# Tuning a nanobody against an oxidoreductase subunit

The target is the delta subunit of 2-oxoisovalerate ferredoxin oxidoreductase from Euryarchaeota, or possibly one domain of it.

Target sequence: MADVSYPIIHKEECKGCGRCVLGCSQNVIKIGSELNKAGYRYAYYSGEGCSGCRDCFLTCPEPLALEVYVYTKKEEDND

Starting nanobody, numbered sequentially rather than by an antibody scheme: QVQLVESGGGSVQAGGSLRLSCAASGTTSDIQVVGWFRQAPGKEREGVAALLIDYGDTYYADSVKGRFTVSLDNAKNTVYLQMNSLKPEDTALYYCAAQLRSEYLSLREYGMNYWGQGTQVTVSA

Predicted complex (target, then binder):
Amino acid sequence: MADVSYPIIHKEECKGCGRCVLGCSQNVIKIGSELNKAGYRYAYYSGEGCSGCRDCFLTCPEPLALEVYVYTKKEEDND
Amino acid sequence: QVQLVESGGGSVQAGGSLRLSCAASGTTSDIQVVGWFRQAPGKEREGVAALLIDYGDTYYADSVKGRFTVSLDNAKNTVYLQMNSLKPEDTALYYCAAQLRSEYLSLREYGMNYWGQGTQVTVSA
């Protein structure tokens, strides 16, 4: 379990295919109603609830559309 | 503590093929992504292809999909870029880059920690 994690979605690179939405087990990625400059609807992160699994990154066919940040504290002995 | 050395560049006529090599040395077990980038004269450096070491997944820029293939030889710590059906617009200085395991997973240039010196690819009509 990551202490801090979130996807980073670059809207202008997303083509709205929805694979990241289906791939997110936490259901925290949605397809919005706004269009990017290329005319595609694009994915966005709800802002909370990401587990850090990276599945959205792995399934995304657009290499520049997604990045993932995952941080886990190293000292978790007392939790 | 990672060193990357590209090789295999050269001149070829349009429609030809080249295979670039990126030999990695040092603490190579820390690498999670190897990426290929290119920079044509007067243009910004752009991502071309990438390989996720742990997952085996590969990624390609739209301009090279179906023509370029990235692969790994674990025994040699070497990543290859097979470039087929080359076009004059593929002419560029090609770089390999490596991303170390960290909190951040990205295929973007700014996510790369180590870079090779580059190898020139020239495609003539």
């Amino acid at each position: 379990m990551a202490d801090v994690s979130y996807p980073i979605i670059h809207k202008e690179e997303c083509k709205g295919c929805g694979r990241c939405v289906l791939g997110c087990s936490q259901n925290v990625i949605k397809i919005g109603s706004e269009l990017n400059k290329a005319g595609y609807r694009y994915a966005y992160y709800s802002g909370e609830g990401c587990s850090g699994c990276r599945d959205c990154f792995l399934t995304c066919p657009e290499p520049l559309a997604l990045e993932v940040y995952v941080y886990t504290k190293k000292e978790e002995d007392n939790d | 503590q990672v060193q990357l050395v590209e090789s295999g560049g050269g001149s070829v006529q349009a429609g030809g093929s080249l295979r670039l090599s990126c030999a990695a040395s040092g603490t190579t077990s820390d690498i999670q992504v190897v990426g290929w980038f290119r920079q044509a004269p007067g243009k910004e450096r752009e991502g071309v292809a990438a390989l996720l070491i742990d997952y085996g997944d590969t990624y390609y820029a739209d301009s090279v999909k179906g023509r370029f293939t990235v692969s790994l030889d674990n025994a040699k710590n070497t990543v290859y870029l097979q470039m087929n059906s080359l076009k004059p617009e593929d002419t560029a200085l090609y770089y390999c880059a490596a991303q170390l395991r960290s909190e951040y997973l990205s295929l973007r240039e700014y996510g790369m920690n180590y870079w090779g010196q580059g190898t020139q690819v020239t495609v003539s009509a």

All structures and effects on binding described here are computed predictions, not laboratory measurements.

## 1. G56D and E103P

The G56D, E103P variant is predicted to bind the target more avidly than the starting design. In the binder's CDR3, Glu103 lies against target Tyr69, Val70 and Tyr71. Pro103 keeps only the Tyr69 packing and a backbone hydrogen bond to Val70, but its ring may stiffen the loop in a shape that suits this strand.

Binder position 56, in CDR2, makes no lasting contact before or after, and framework Asp62 loses its salt bridge to target Lys15. This variant cannot separate the mutations, and both are carried forward.

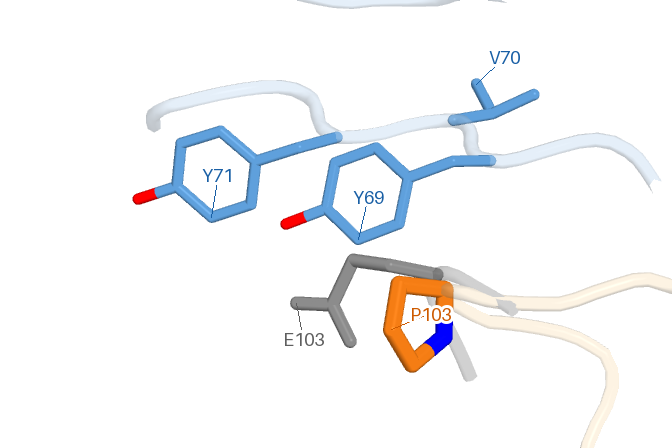
E103P beside target Tyr69, Val70 and Tyr71, with the old side chain gray, the new one orange and target residues blue. Throughout, dashed lines are the polar contacts of just the one model drawn; the text counts only contacts that most of the models share.

## 2. S102Q

Following S102Q, the nanobody is expected to bind more strongly. Ser102 in CDR3 only grazes target Val70. The longer glutamine rests against target Tyr71 and hydrogen-bonds to the backbone of Thr72, which probably extends the grip along the strand. The mutation is kept.

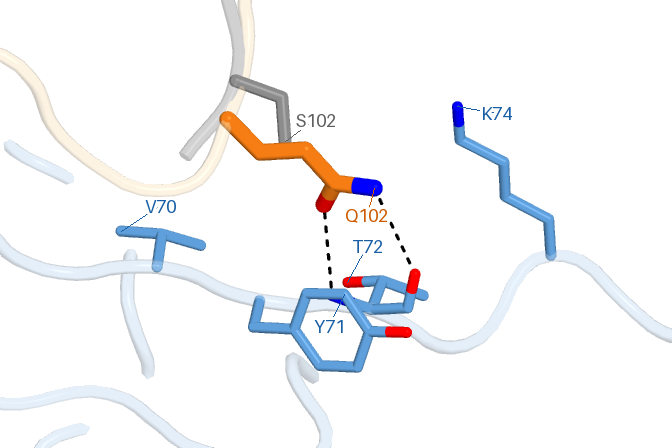
S102Q near target Val70, Tyr71, Thr72 and Lys74.

## 3. P103I and S106M

P103I with S106M: a much worse binder, by prediction. These CDR3 mutations remove the proline lying on target Tyr69 and the serine that hydrogen-bonds to target Glu67. The variant cannot be placed reliably on the target, so its new contacts are unknown, and either mutation could be responsible.

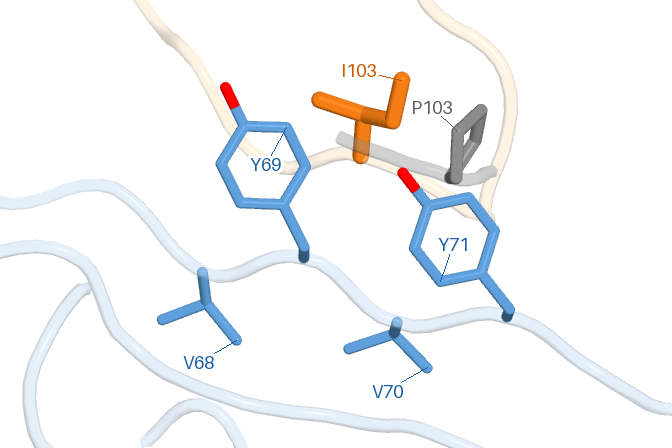
P103I alongside target Val68 through Tyr71.

## 4. L105F

Predicted affinity for the L105F variant drops sharply. Leu105 in CDR3 nestles against target Arg54 and Phe57 while its backbone pairs with target Val68. Phenylalanine is also hydrophobic, yet no dependable complex emerges. Its larger, rigid ring may not fit the space that suits leucine.

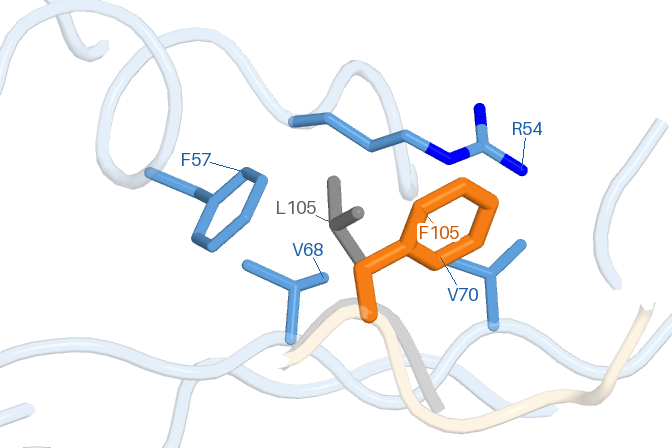
L105F among target Arg54, Phe57, Val68 and Val70.

## 5. Y59S

The modelled complex with the Y59S variant is far less tight than with the best design so far. Tyr59 in CDR2 covers target Phe57 and Pro63, whereas serine just brushes Pro63. The binder shifts, and its Gln102 loses the hydrogen bond to target Thr72. Binder Asp62 regains its salt bridge with target Lys15 but also nears the like charge of target Glu62. The aromatic ring seems to help set the nanobody's orientation.

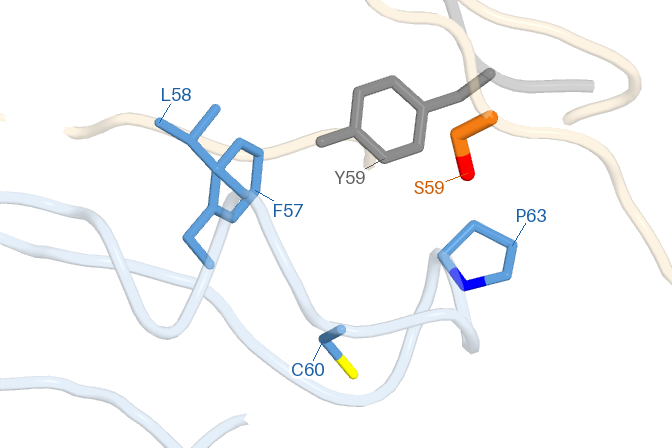
Y59S facing target Phe57, Leu58, Cys60 and Pro63.

## 6. V33L and G111A

The V33L, G111A variant is expected to bind more avidly than the best design so far. Neither position 33 in CDR1 nor position 111 in CDR3 touches the target steadily, before or after. Binder Leu52 and Tyr59 even lose packing against target Phe57 and Pro63, respectively.

The contacts do not explain the gain, though the slightly larger side chains might steady the loops from within. Both mutations are carried forward, their separate contributions unknown.

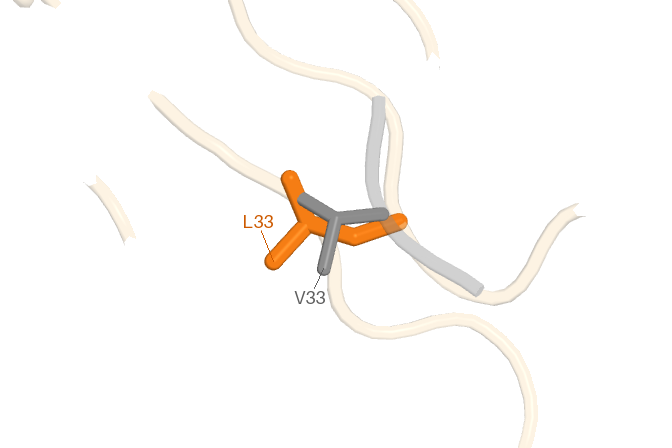
V33L, with no target residue near enough to draw.

## 7. S106Y

Following S106Y, the nanobody is predicted to bind far more weakly. Binder Ser106 sits against target Glu67 and hydrogen-bonds to it. Tyrosine retains a hydroxyl but carries it at the end of a bulky ring, and the binding mode becomes uncertain. The position probably has room only for a small side chain.

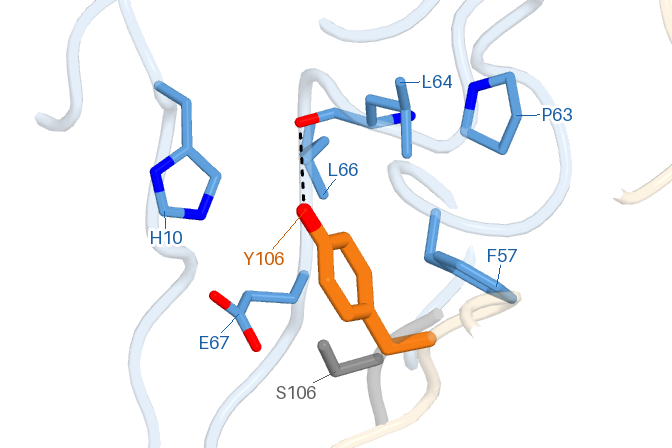
S106Y with nearby target residues including His10, Phe57, Pro63 and Glu67.

## 8. S106D

S106D: a far poorer predicted binder. Aspartate replaces the binder's hydrogen-bond-donating hydroxyl with a negative charge beside target Glu67, and no trustworthy arrangement is found. Repulsion may contribute, but the simplest reading across the variants here is that serine's size and hydroxyl matter together.

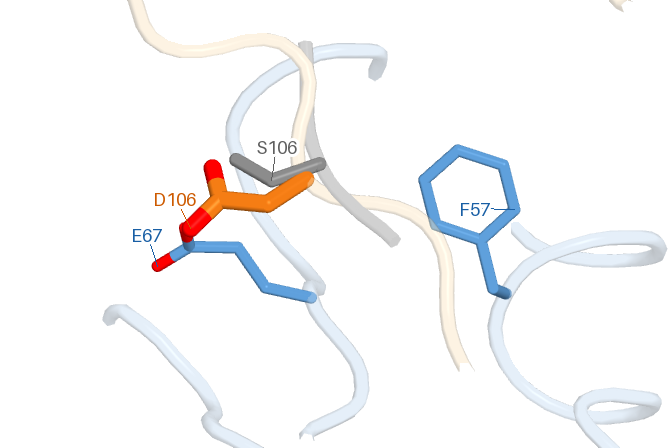
The S106D variant laid onto the earlier design's pose, near target Phe57 and Glu67.

## 9. L52T

Predicted affinity for the L52T variant falls steeply. Leu52 in CDR2 only skims target Phe57 and Leu58, and the smaller, more polar threonine makes no steady contact. Elsewhere, binder Tyr59 leaves target Phe57, and binder Gln102 leaves target Tyr71 and Thr72. Leucine may therefore matter mainly as a support for other interface residues.

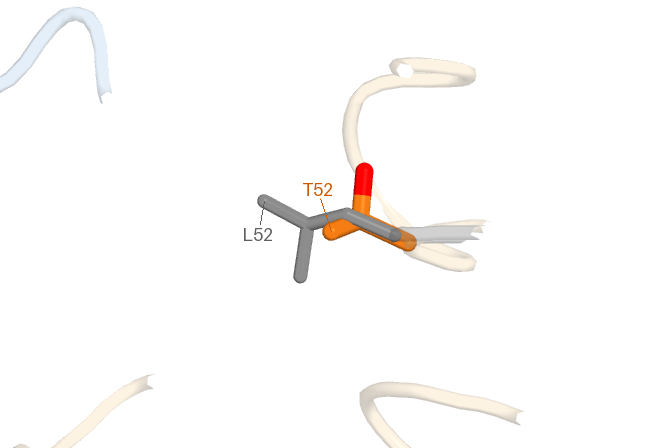
L52T, with the old binder laid onto the new pose and no target residue close enough to show.

## 10. P103E

The complex with the P103E variant is computed to be much less tight than with the best design so far. The restored glutamate again lies along target Tyr69, Val70 and Tyr71 and keeps the backbone bond to Val70. Binder Tyr59 also gains packing on target Leu58 and hydrogen bonds to the backbones of Phe57 and Leu58.

However, binder Gln102 loses its hold on target Tyr71 and Thr72, and binder Tyr110 stops packing against target Glu67. This reversal isolates the proline's value in the current design, which may lie in positioning its neighbors.

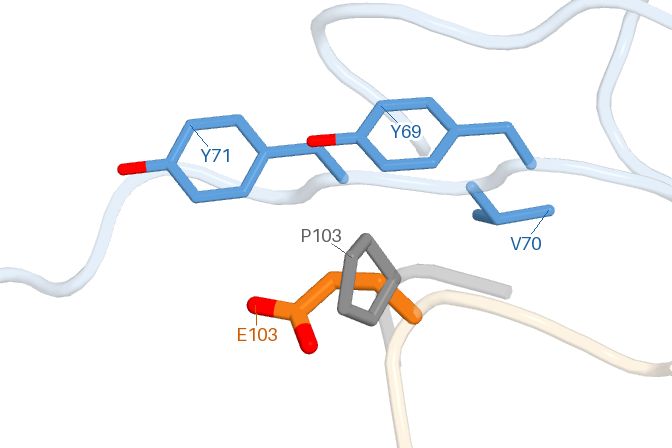
P103E next to target Tyr69, Val70 and Tyr71.

## 11. Y104S

The Y104S variant is predicted to bind far less avidly than the best design so far. Tyr104 in CDR3 spans the target strand residues Ile8 and Tyr69. Serine still touches Tyr69 and adds a hydrogen bond to the backbone of target Val70, but it loses Ile8, and binder Gln102 comes off target Tyr71. The new bond apparently cannot replace broad aromatic packing.

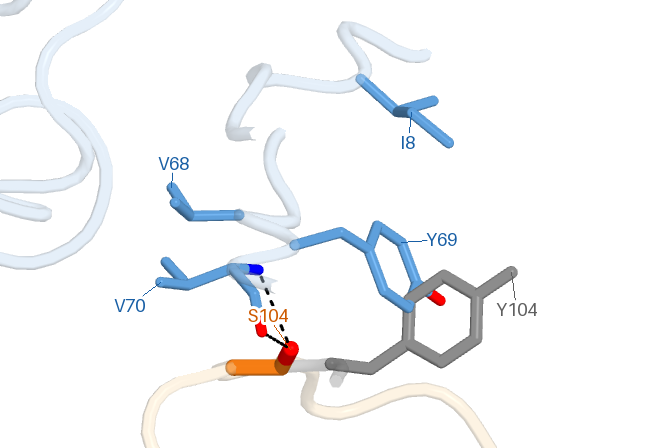
Y104S with target Ile8, Val68, Tyr69 and Val70.

## 12. R108N

Following R108N, modelled binding is much weaker. Arg108 in CDR3 lies against target His10, Leu64 and Glu67, and hydrogen-bonds to His10 and the Leu64 backbone. With asparagine, the nanobody has no well-defined placement. Although polar, this side chain is probably too short to do arginine's job.

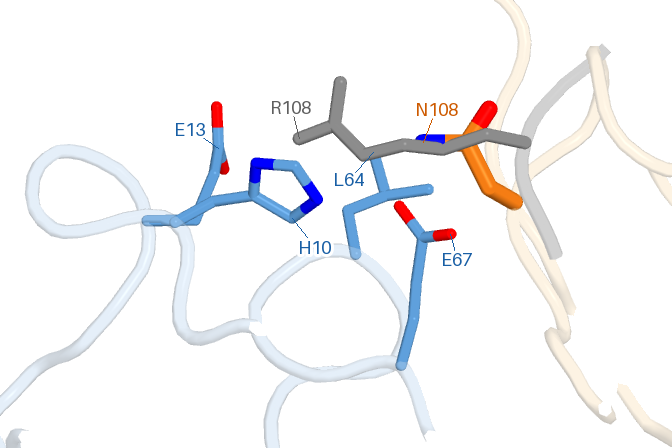
R108N near target His10, Glu13, Leu64 and Glu67.

## 13. S106K and R108S

S106K with R108S: a much worse binder, as computed. Lysine could in principle pair with target Glu67, but it replaces the small serine already bonded there, while the other mutation removes arginine's reach to target His10 and Leu64. The resulting structure is too uncertain to reveal new contacts, and the loss cannot be assigned to either mutation.

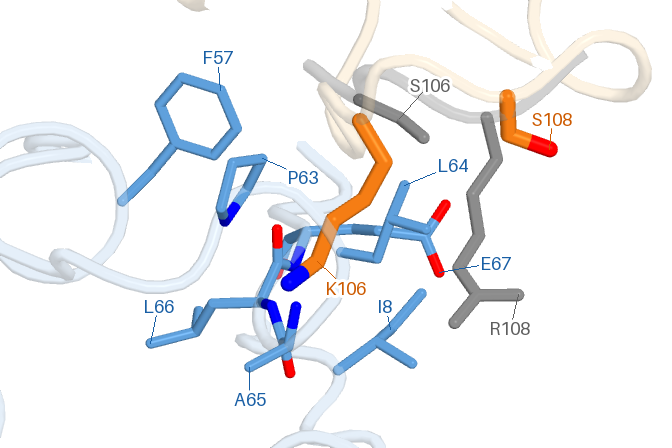
The S106K, R108S variant laid onto the earlier design's pose, near target residues including Phe57, Leu64 and Glu67.

## 14. L105V and R108E

Predicted affinity for the L105V, R108E variant goes far down. Valine shortens the side chain that meets target Arg54 and Phe57, and glutamate reverses the binder's charge beside target Glu67. Both changes are plausibly harmful, but they arrive together and yield no convincing complex to inspect.

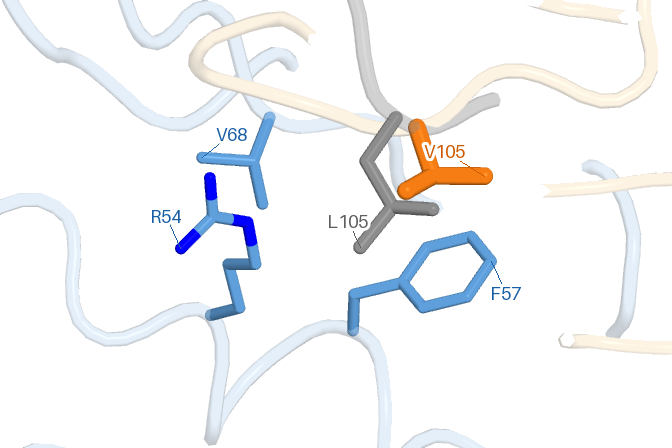
L105V, with the variant laid onto the earlier design's pose, beside target Arg54, Phe57 and Val68.

## 15. P103R

The complex with the P103R variant is expected to be far looser than with the best design so far. Arginine preserves the backbone bond to target Val70 but gives up proline's packing on target Tyr69. Binder Gln102 again loses target Tyr71 and Thr72. Since opposite charges at position 103 share this effect, the missing proline ring is a likelier cause than charge.

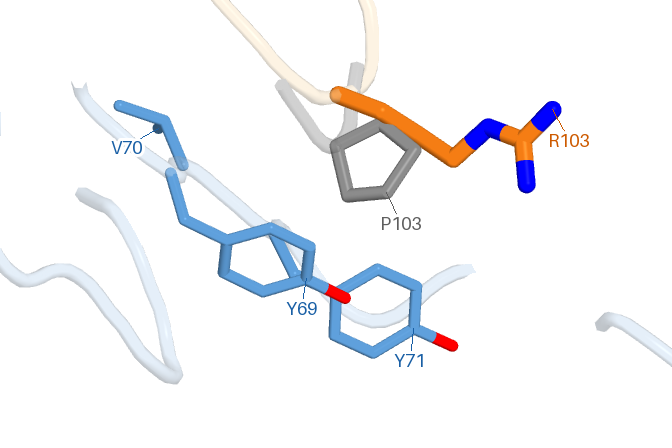
P103R alongside target Tyr69, Val70 and Tyr71.

## 16. R108K

The R108K variant is predicted to bind less avidly than the best design so far. Lysine keeps the positive charge and still lies against target His10 and Glu67, but loses the hydrogen bond to His10 and all contact with target Leu64. Length and charge seem to do part of the work, with arginine's flat, hydrogen-bonding guanidinium group supplying the rest.

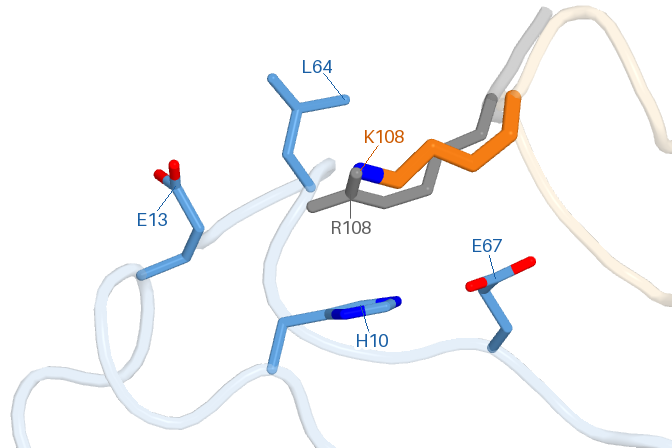
R108K among target His10, Glu13, Leu64 and Glu67.

## 17. L105E

Following L105E, the nanobody is expected to bind much more weakly. Glutamate forms a salt bridge with target Arg54 and keeps the backbone bond to target Val68, but loses leucine's contact with target Phe57.

Binder Tyr55 moves from target Leu58 to Arg54, and binder Leu52 settles against Leu58. Binder Tyr59 and Gln102 lose their packing on target Phe57 and Tyr71, respectively. Covering Phe57 with nonpolar groups appears to be worth more than the added charge pair.

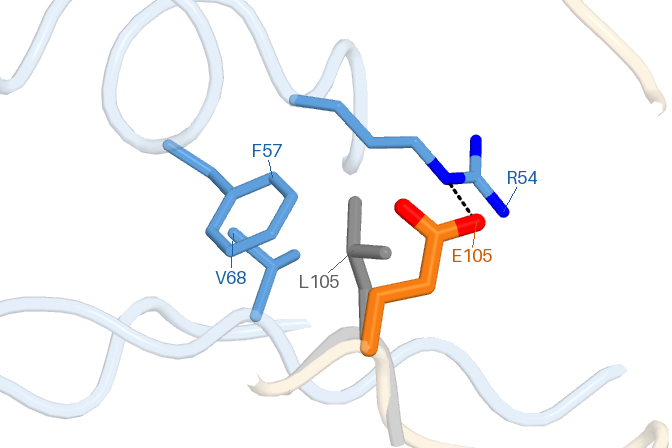
L105E with target Arg54, Phe57 and Val68.

## What this target wants from a binder

The best design overall is variant 6, which carries V33L, G56D, S102Q, E103P and G111A. It is predicted to bind far better than the starting nanobody, and its interface is modelled with confidence.

Final sequence: QVQLVESGGGSVQAGGSLRLSCAASGTTSDIQLVGWFRQAPGKEREGVAALLIDYDDTYYADSVKGRFTVSLDNAKNTVYLQMNSLKPEDTALYYCAAQLRQPYLSLREYAMNYWGQGTQVTVSA

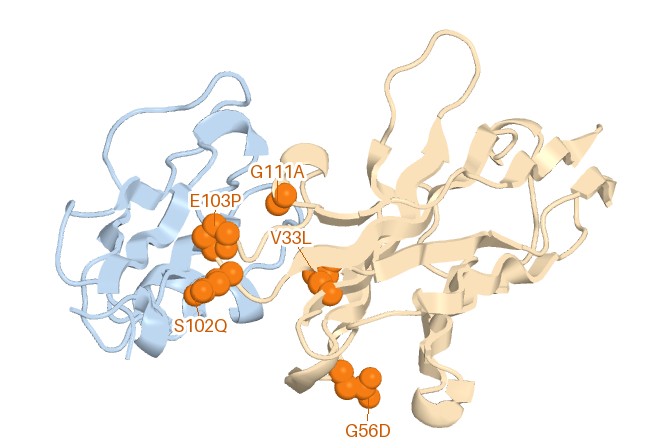
The final complex, with the target pale blue, the binder pale orange and the side chains that differ from the start as orange spheres.

The predictions favor a CDR3 whose backbone pairs with the target strand at Val68 and Val70. On the binder, they favor glutamine at 102 to reach target Tyr71 and Thr72, rigid proline at 103, and an aromatic ring at 104 across target Ile8 and Tyr69. They also prefer a medium-sized aliphatic leucine at 105 against target Phe57, a small serine at 106 bonded to target Glu67, and arginine at 108 for target His10 and Leu64.

In CDR2, the predictions favor aromatic Tyr59 over target Phe57, with hydrophobic Leu52 as a likely support. Binder Tyr55, Leu107 and Tyr110 also meet the target, at Leu58, Phe57 with Pro63, and Glu67 respectively, but no variant tests them.

The changes to avoid, by these predictions, are added bulk or charge at binder positions 105 and 106, loss of the rings at 59, 103 and 104, and shorter side chains at 52 and 108. A new hydrogen bond or salt bridge is a poor trade here when it costs packing on target Ile8 or Phe57.